# Fitting a minibinder to the strands of Prp

The surface covered in this design run is a stretch of β-strands on Prp, a ribosomal-processing cysteine protease from an unclassified Dehalobacter. A 72-residue minibinder lies across it with two helices and their connecting loop. All structures and binding effects here are computed estimates that only experiments could confirm.

Target sequence: MIKVSVSNNGFSVHGHANFKPYGEDIVCSAVSAITQSIANGLYKFCDASYASHEGLLAVYVSNPDDCCKALLFSLRYGLQQIQKEFPEYLSLTEVWDCA

Starting binder: SSEEREELLASIMESAEALAKAYVDGKKNGDPKNRMTKEQADKIVDIMTADVSKEDAKRVKRRVEELIEELQ

A model of the two together, with the target as the first chain:
Amino acid sequence: MIKVSVSNNGFSVHGHANFKPYGEDIVCSAVSAITQSIANGLYKFCDASYASHEGLLAVYVSNPDDCCKALLFSLRYGLQQIQKEFPEYLSLTEVWDCA
Amino acid sequence: SSEEREELLASIMESAEALAKAYVDGKKNGDPKNRMTKEQADKIVDIMTADVSKEDAKRVKRRVEELIEELQ
């Protein structure tokens, strides 16, 4: 199961698919693609820092503006769709100060 | 149930320990411009533990600090 946490100030993703059937590998790939794409946007356009180590990526955004929040909202929407389709493979924790 | 709470806590603990390792690795090998600070890592842990009790969140935070000290 992949664990994801998302807020206005950043996100973390943790998990491996290397011990699971092919279907879980597809979900892991989709989550990785979305999180890497959003992380790259955050690095480019926001005051973002990161930490990564074997199967974990965490990104923190200092003083996020509307552009940064929109990127994190986009991440949230993509992950919610994956969780809806594959609820046994993705756990999503969210902390938002506005809707 | 008590079993479901323990499973959730264990899963969160595993991710928080991975964050501790990632923080230490970044401290040693990361670009100072882009690497996560301790305070920023602590805020990520706060997000990870948003759905657990305050007691369990304190246990996770304590474990993260212990592991960081052990690894650096």

Each variant is compared with the parent sequence, meaning the best design up to that point.

## The two helices

Binder L19, in helix 1, rests against target L56, and K43, in helix 2, against target Y60. Does L19A+K43E bring about stronger predicted binding than the parent sequence?

No, predicted binding weakens greatly, and no reliable bound arrangement emerges. Alanine may leave a hydrophobic gap, while glutamate reverses a charge beside an aromatic ring. Either could be responsible.

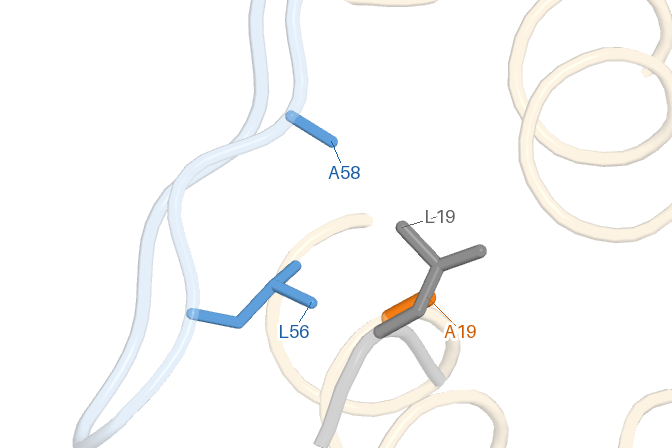
L19A near target L56 and A58, with the old side chain gray, the new one orange and target residues blue. Each close-up shows one of several predicted models, with close polar atoms joined by dashes; some don't hold up in repeat predictions, and the text doesn't count them.

Binder A18, in helix 1, touches target H14 and L56. Binder Q40, in helix 2, hydrogen-bonds to target S49 and S62 and leans on Y60. How should A18F+Q40L be ranked in predicted binding?

Far below the parent sequence, with its placement uncertain. Phenylalanine may crowd the site, and leucine cannot make glutamine's side-chain hydrogen bonds.

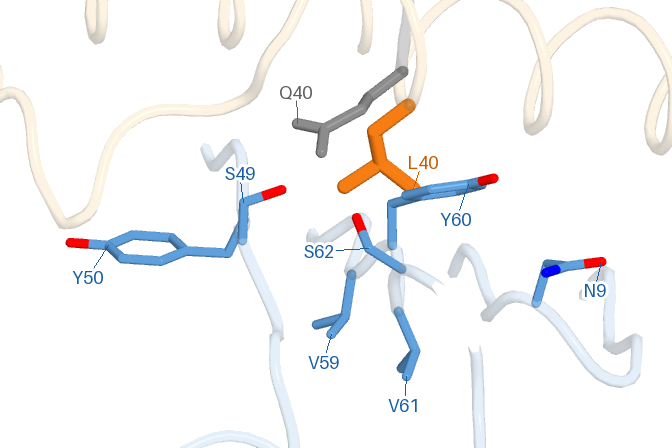
Q40L, overlaid on the earlier pose, near target S49, Y60 and S62.

Binder S15, in helix 1, lies against target H14 and hydrogen-bonds to it. Would S15A strengthen the modelled grip?

No, it stays roughly where it was, so S15 is retained. Alanine still touches target H14, although the hydrogen bond goes, as does binder E14's contact with that histidine. The hydroxyl seems dispensable.

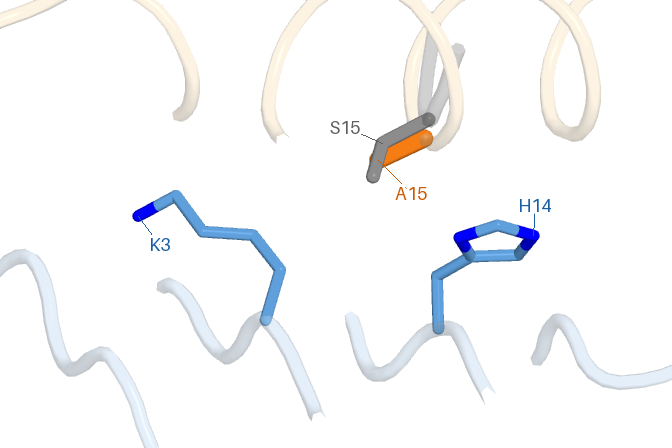
S15A beside target K3 and H14.

In helix 2, binder Q40 bonds to target S49 and S62, while I47 sits against target S5 and S7. Is predicted binding diminished in Q40W+I47L?

Yes, sharply, and the complex cannot be modelled dependably. Tryptophan puts a bulky ring in a polar site, and leucine branches differently from isoleucine. Their effects cannot be separated.

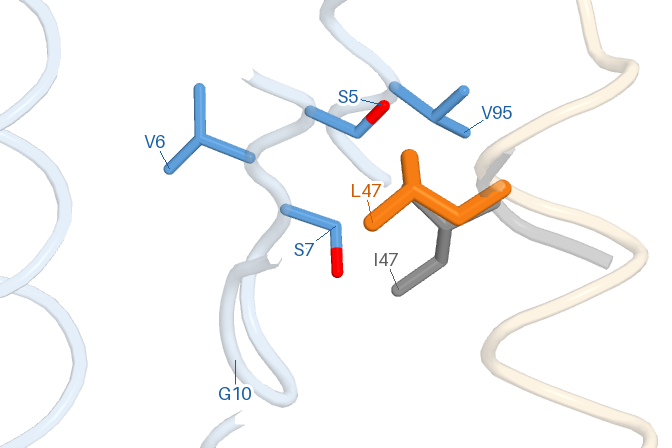
I47L near target S5, V6 and S7.

Binder L19 contacts target L56, whereas the binder's loop residue D51 only grazes target T93. Does L19A+D51N bring about stronger computed binding?

No, it becomes far weaker, with no trustworthy placement. Both variants containing L19A fare badly, which casts suspicion on the lost hydrophobic bulk without isolating it.

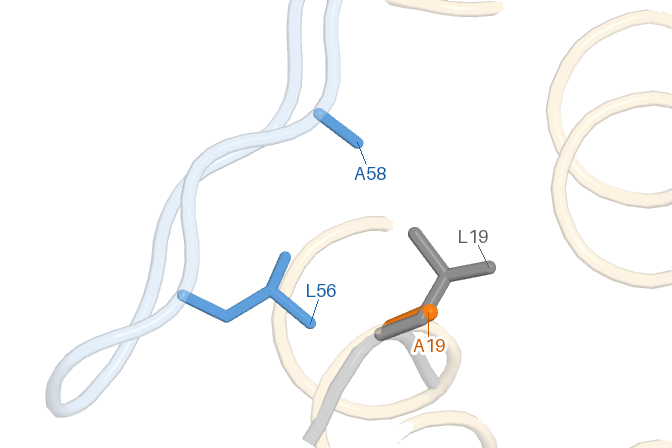
L19A beside target L56 and A58.

Binder A22, in helix 1, nestles against target A51, S52 and H53, and I47 meets target S5 and S7. Where should A22S+I47P rank in predicted binding?

Far below the parent sequence, and its docking is unresolved. Proline lacks the backbone NH that a helix uses and may distort helix 2. Serine adds a hydroxyl that may find no partner.

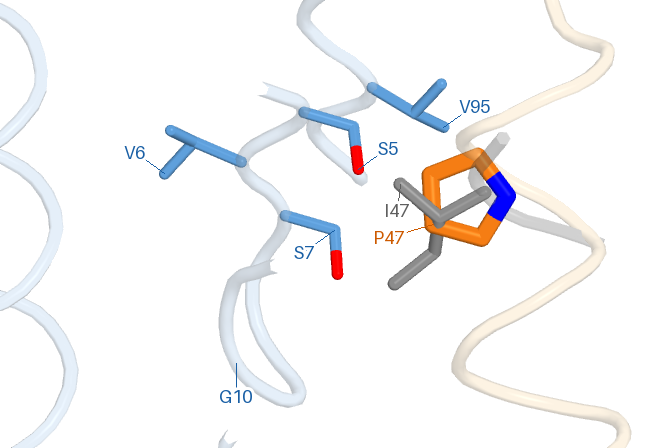
I47P near target S5, S7 and G10.

Binder Y23, in helix 1, just brushes target A51. Would Y23D strengthen the predicted grip?

No, it plainly weakens it. Aspartate still brushes target A51, but binder N34 and M36 lose their backbone hydrogen bonds to target Y50. New hydrogen bonds from binder D25 to target H53 and from binder N34 to the target's S52 backbone do not appear to compensate, nor does binder K33 touching Y50. The tyrosine may help position the loop.

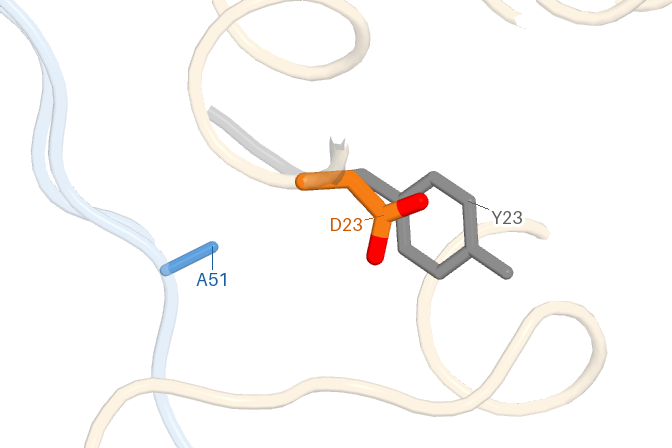
Y23D beside target A51.

Binder S15 hydrogen-bonds to target H14, and binder Q40 to target S49 and S62. Is computed binding diminished in S15I+Q40E?

Yes, heavily, leaving no credible model of the complex. Isoleucine adds branched bulk, while glutamate adds a charge and removes the amide's hydrogen-bond donor. Either might disturb the fit.

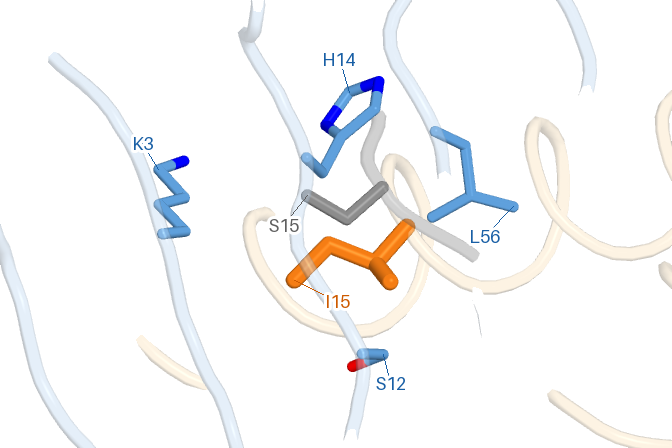
S15I among target K3, S12, H14 and L56.

Binder Y23 lightly touches target A51, while Q40 reaches target S49, Y60 and S62. Does Y23F+Q40Y bring about stronger predicted binding?

No, it falls steeply, and the binder's position is uncertain. Phenylalanine removes only a hydroxyl, so the ring at 40 is the likelier culprit. Every Q40 replacement fares badly, though always alongside another edit.

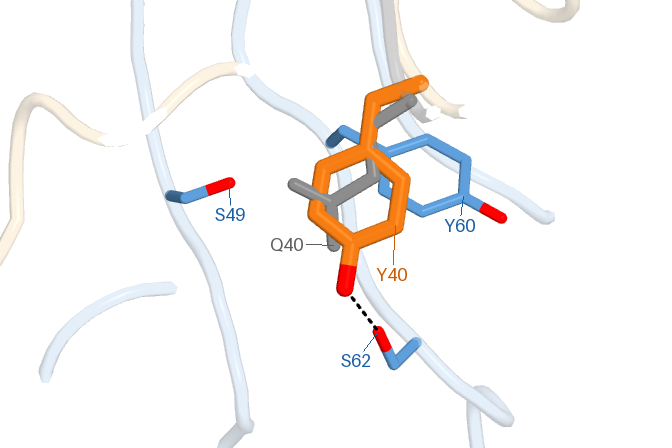
Q40Y near target S49, Y60 and S62.

## The connecting loop and the flanking helices

Binder R35, in the loop, makes only glancing contact with target S49 and Y50. How should R35Y be ranked in modelled binding?

About level with the parent sequence, which stays unchanged. Tyrosine remains just as peripheral, probably explaining the tolerance. Elsewhere, binder D25 replaces K21 against target H53.

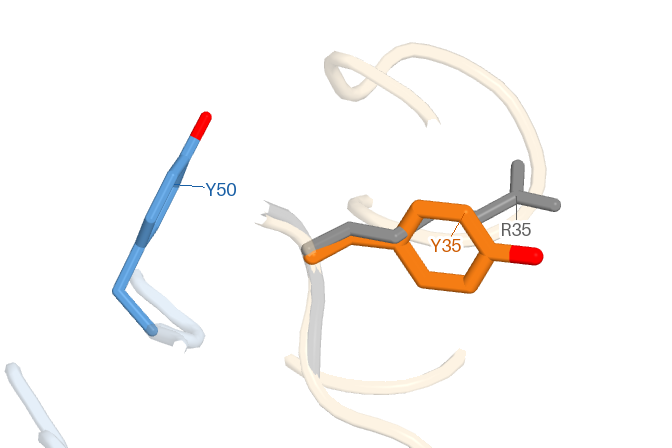
R35Y beside target Y50.

Binder A22 fits against target A51, S52 and H53, and binder K43 lies along target Y60. Would A22N+K43F strengthen the computed grip?

No, it weakens it greatly, and no dependable complex results. Asparagine may be too large for alanine's niche, while phenylalanine replaces a flexible, charged chain with a rigid ring.

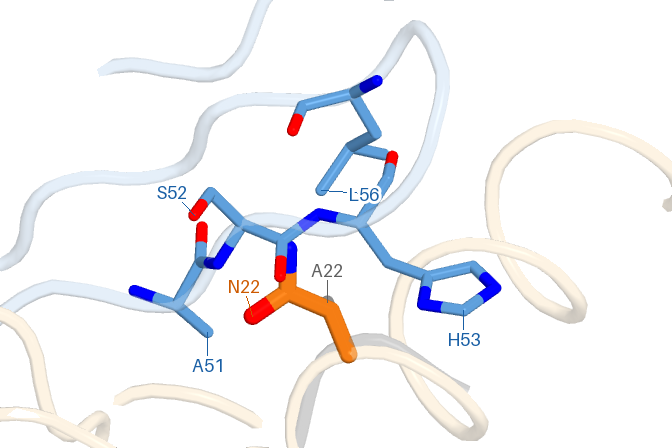
A22N, overlaid on the earlier pose, near target A51, S52 and H53.

Binder M36, in the loop, touches target Y50, A51, A58 and V59 and forms a backbone hydrogen bond with Y50. Binder D51 skims target T93. Is predicted binding diminished in M36W+D51S?

Yes, severely, with the docking left in doubt. Tryptophan may not fit where flexible methionine does, although D51S could contribute.

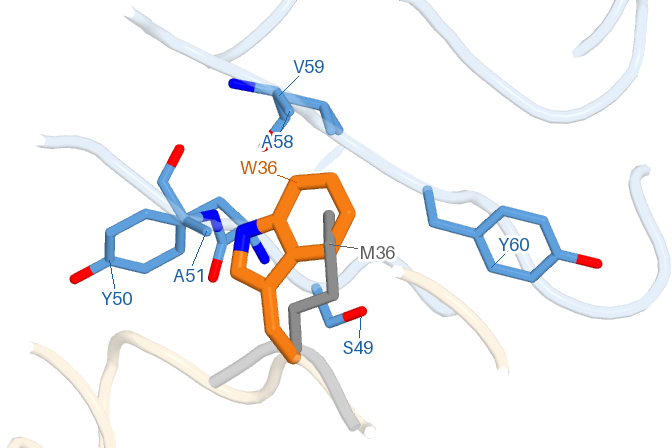
M36W, overlaid on the earlier pose, among target Y50, A51, A58 and V59.

Binder S15 sits against target H14, hydrogen-bonded to it. Does S15I alone bring about stronger predicted binding?

No, it is far weaker, without a reliable placement. This edit alone could account for the S15I+Q40E result. Since alanine is tolerated, crowding is a likelier cause than the missing hydroxyl.

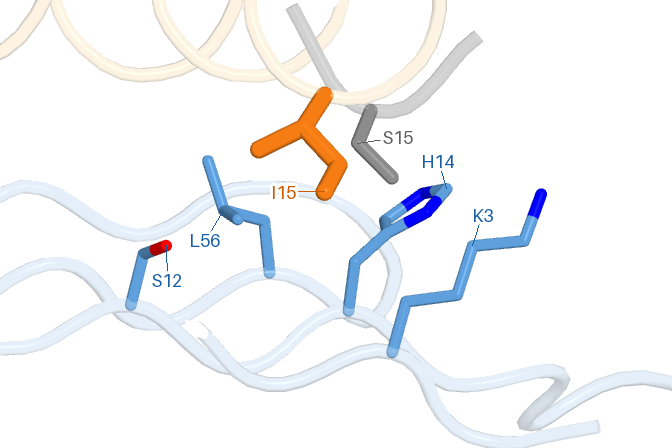
S15I near target K3, H14 and L56.

Binder A18 contacts target H14 and L56, while M48, in helix 2, is at the fringe of target S5, S12 and L56. How should A18L+M48R be ranked in computed binding?

Far below the parent sequence, with no convincing bound structure. As with A18F, extra bulk may hold helix 1 away from the strands, but arginine's charge could also be costly.

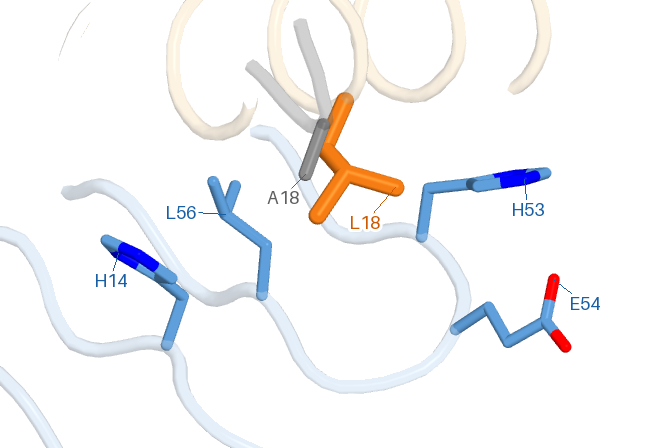
A18L near target H14, H53 and L56.

Binder L19 meets target L56, and binder M36 lies among target Y50, A51, A58 and V59. Would L19S+M36F strengthen the predicted grip?

No, it loosens it drastically, and the binder finds no settled position. Serine removes hydrophobic surface and phenylalanine adds rigid bulk, so both edits may spoil this largely nonpolar patch.

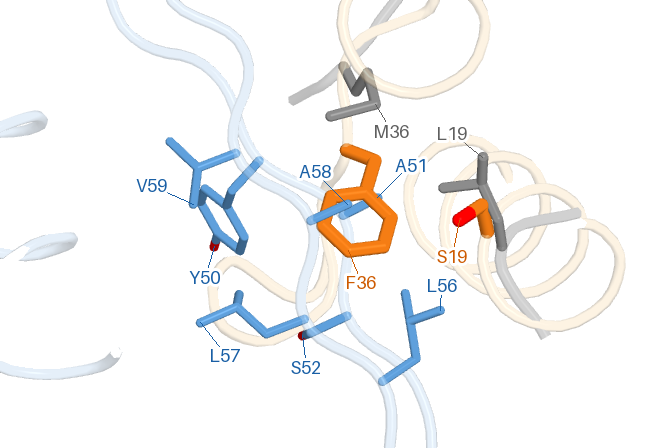
L19S+M36F, overlaid on the earlier pose, near target Y50, A51, L56 and A58.

## Side chains facing the strands

Binder I47 rests on target S5 and S7. Is predicted binding diminished in I47M?

No, it is clearly enhanced, and I47M joins the parent sequence. Methionine keeps those contacts and extends to target V6, G10 and F11. Its longer, unbranched chain probably follows the surface better than isoleucine can. The leucine and proline variants offer no such added reach.

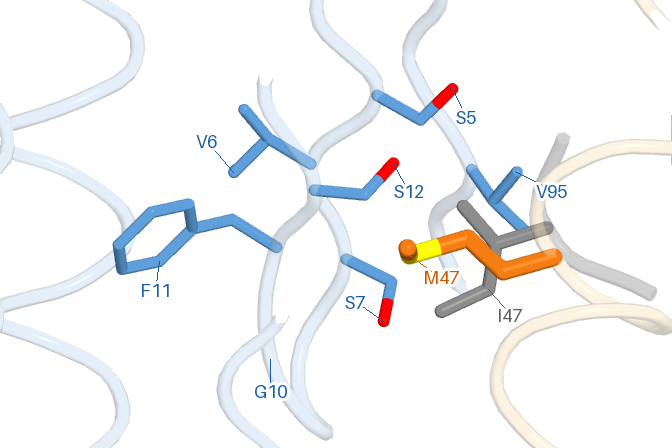
I47M near target S5, V6, S7, G10 and F11.

In this parent sequence, binder M36 touches target Y60 as well as Y50, A51, A58 and V59, and keeps its backbone bond to Y50. Does M36S bring about stronger modelled binding?

No, it drops dramatically, and the complex becomes uncertain. Serine can offer the same backbone bond, so the loss probably reflects the missing side chain. Together with the aromatic variants, this suggests a site needing both hydrophobic bulk and flexibility.

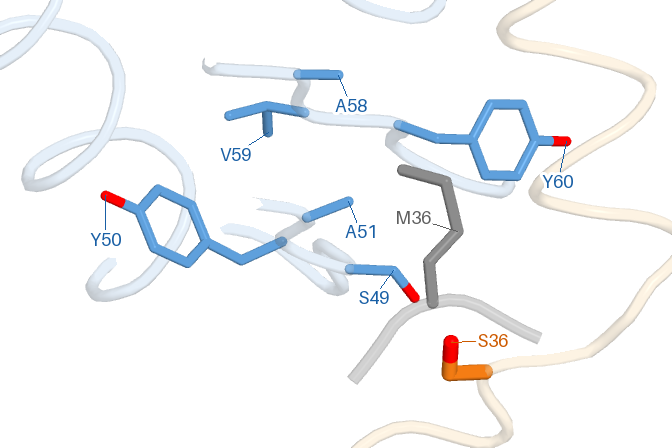
M36S among target Y50, A51, A58, V59 and Y60.

Binder L19 still leans on target L56. Where should L19Y rank in predicted binding?

Far below the parent sequence, with no secure placement. The rigid ring and its hydroxyl may be hard to accommodate. Taken with the alanine and serine variants, this points to a medium-sized nonpolar residue.

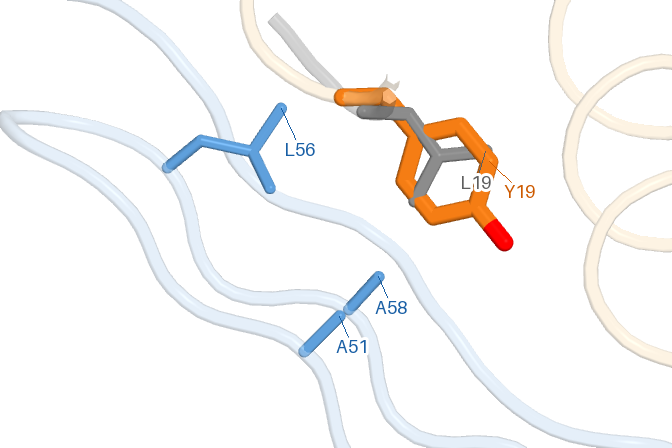
L19Y near target A51, L56 and A58.

Binder L19 touches target L56, and binder N34, in the loop, lies against target Y50 with a hydrogen bond between their backbones. Would L19M+N34H strengthen the computed grip?

Yes, it plainly strengthens it, and both edits are kept. Binder M19 reaches target A58 as well as L56, while H34 preserves the contacts with Y50. Binder S15 and the backbone of binder S11 gain hydrogen bonds to target K3, and binder D25 gains one to target H53, though binder M36 loses its backbone bond to Y50. Methionine's reach may help, but neither edit is tested alone.

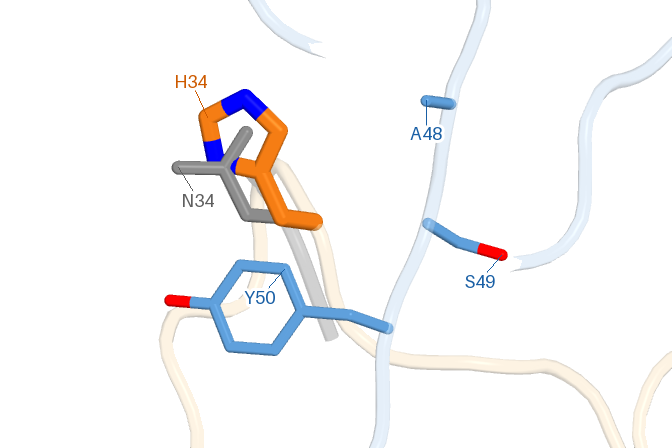
N34H near target A48, S49 and Y50.

## What the surface asks of a binder

The best design overall carries L19M+N34H+I47M. It is predicted to bind far better than the starting binder, with a confidently modelled interface.

Final binder: SSEEREELLASIMESAEAMAKAYVDGKKNGDPKHRMTKEQADKIVDMMTADVSKEDAKRVKRRVEELIEELQ

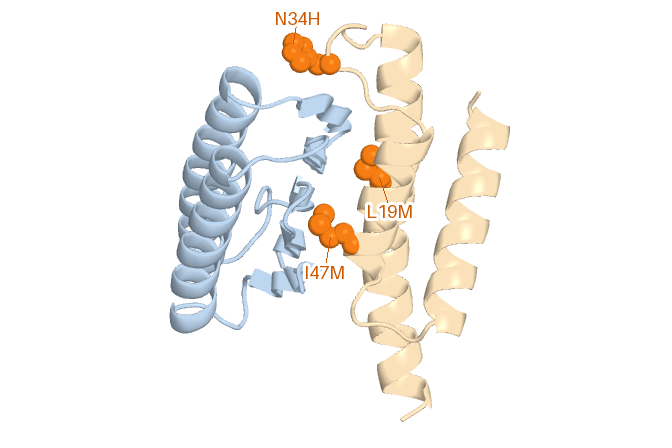
The final complex, with the target pale blue, the binder pale orange and the changed side chains as orange spheres.

The predictions favor flexible hydrophobic side chains at binder positions 19, 36 and 47. Methionine serves at each: 19 over target L56 and A58, 36 in the patch from target Y50 to Y60, and 47 along target S5 to F11. The evidence is cleanest for 36 and 47, where single edits show methionine outperforming an alternative.

They also favor small residues on helix 1 facing target H14 and H53: serine or alanine at 15 and, judging only from paired edits, alanine at 18 and 22. With the same caveat, binder Q40 is best kept for its hydrogen bonds to target S49 and S62, and binder K43 beside target Y60. The loop holds its backbone against target Y50 through position 34, while position 35 accepts arginine or tyrosine.

The modelled results argue against branched bulk at binder position 15, tyrosine at 19, aspartate at 23 and serine at 36. Less directly, they discourage shrinking 19, placing aromatic rings at 36 or 40, and putting proline in helix 2.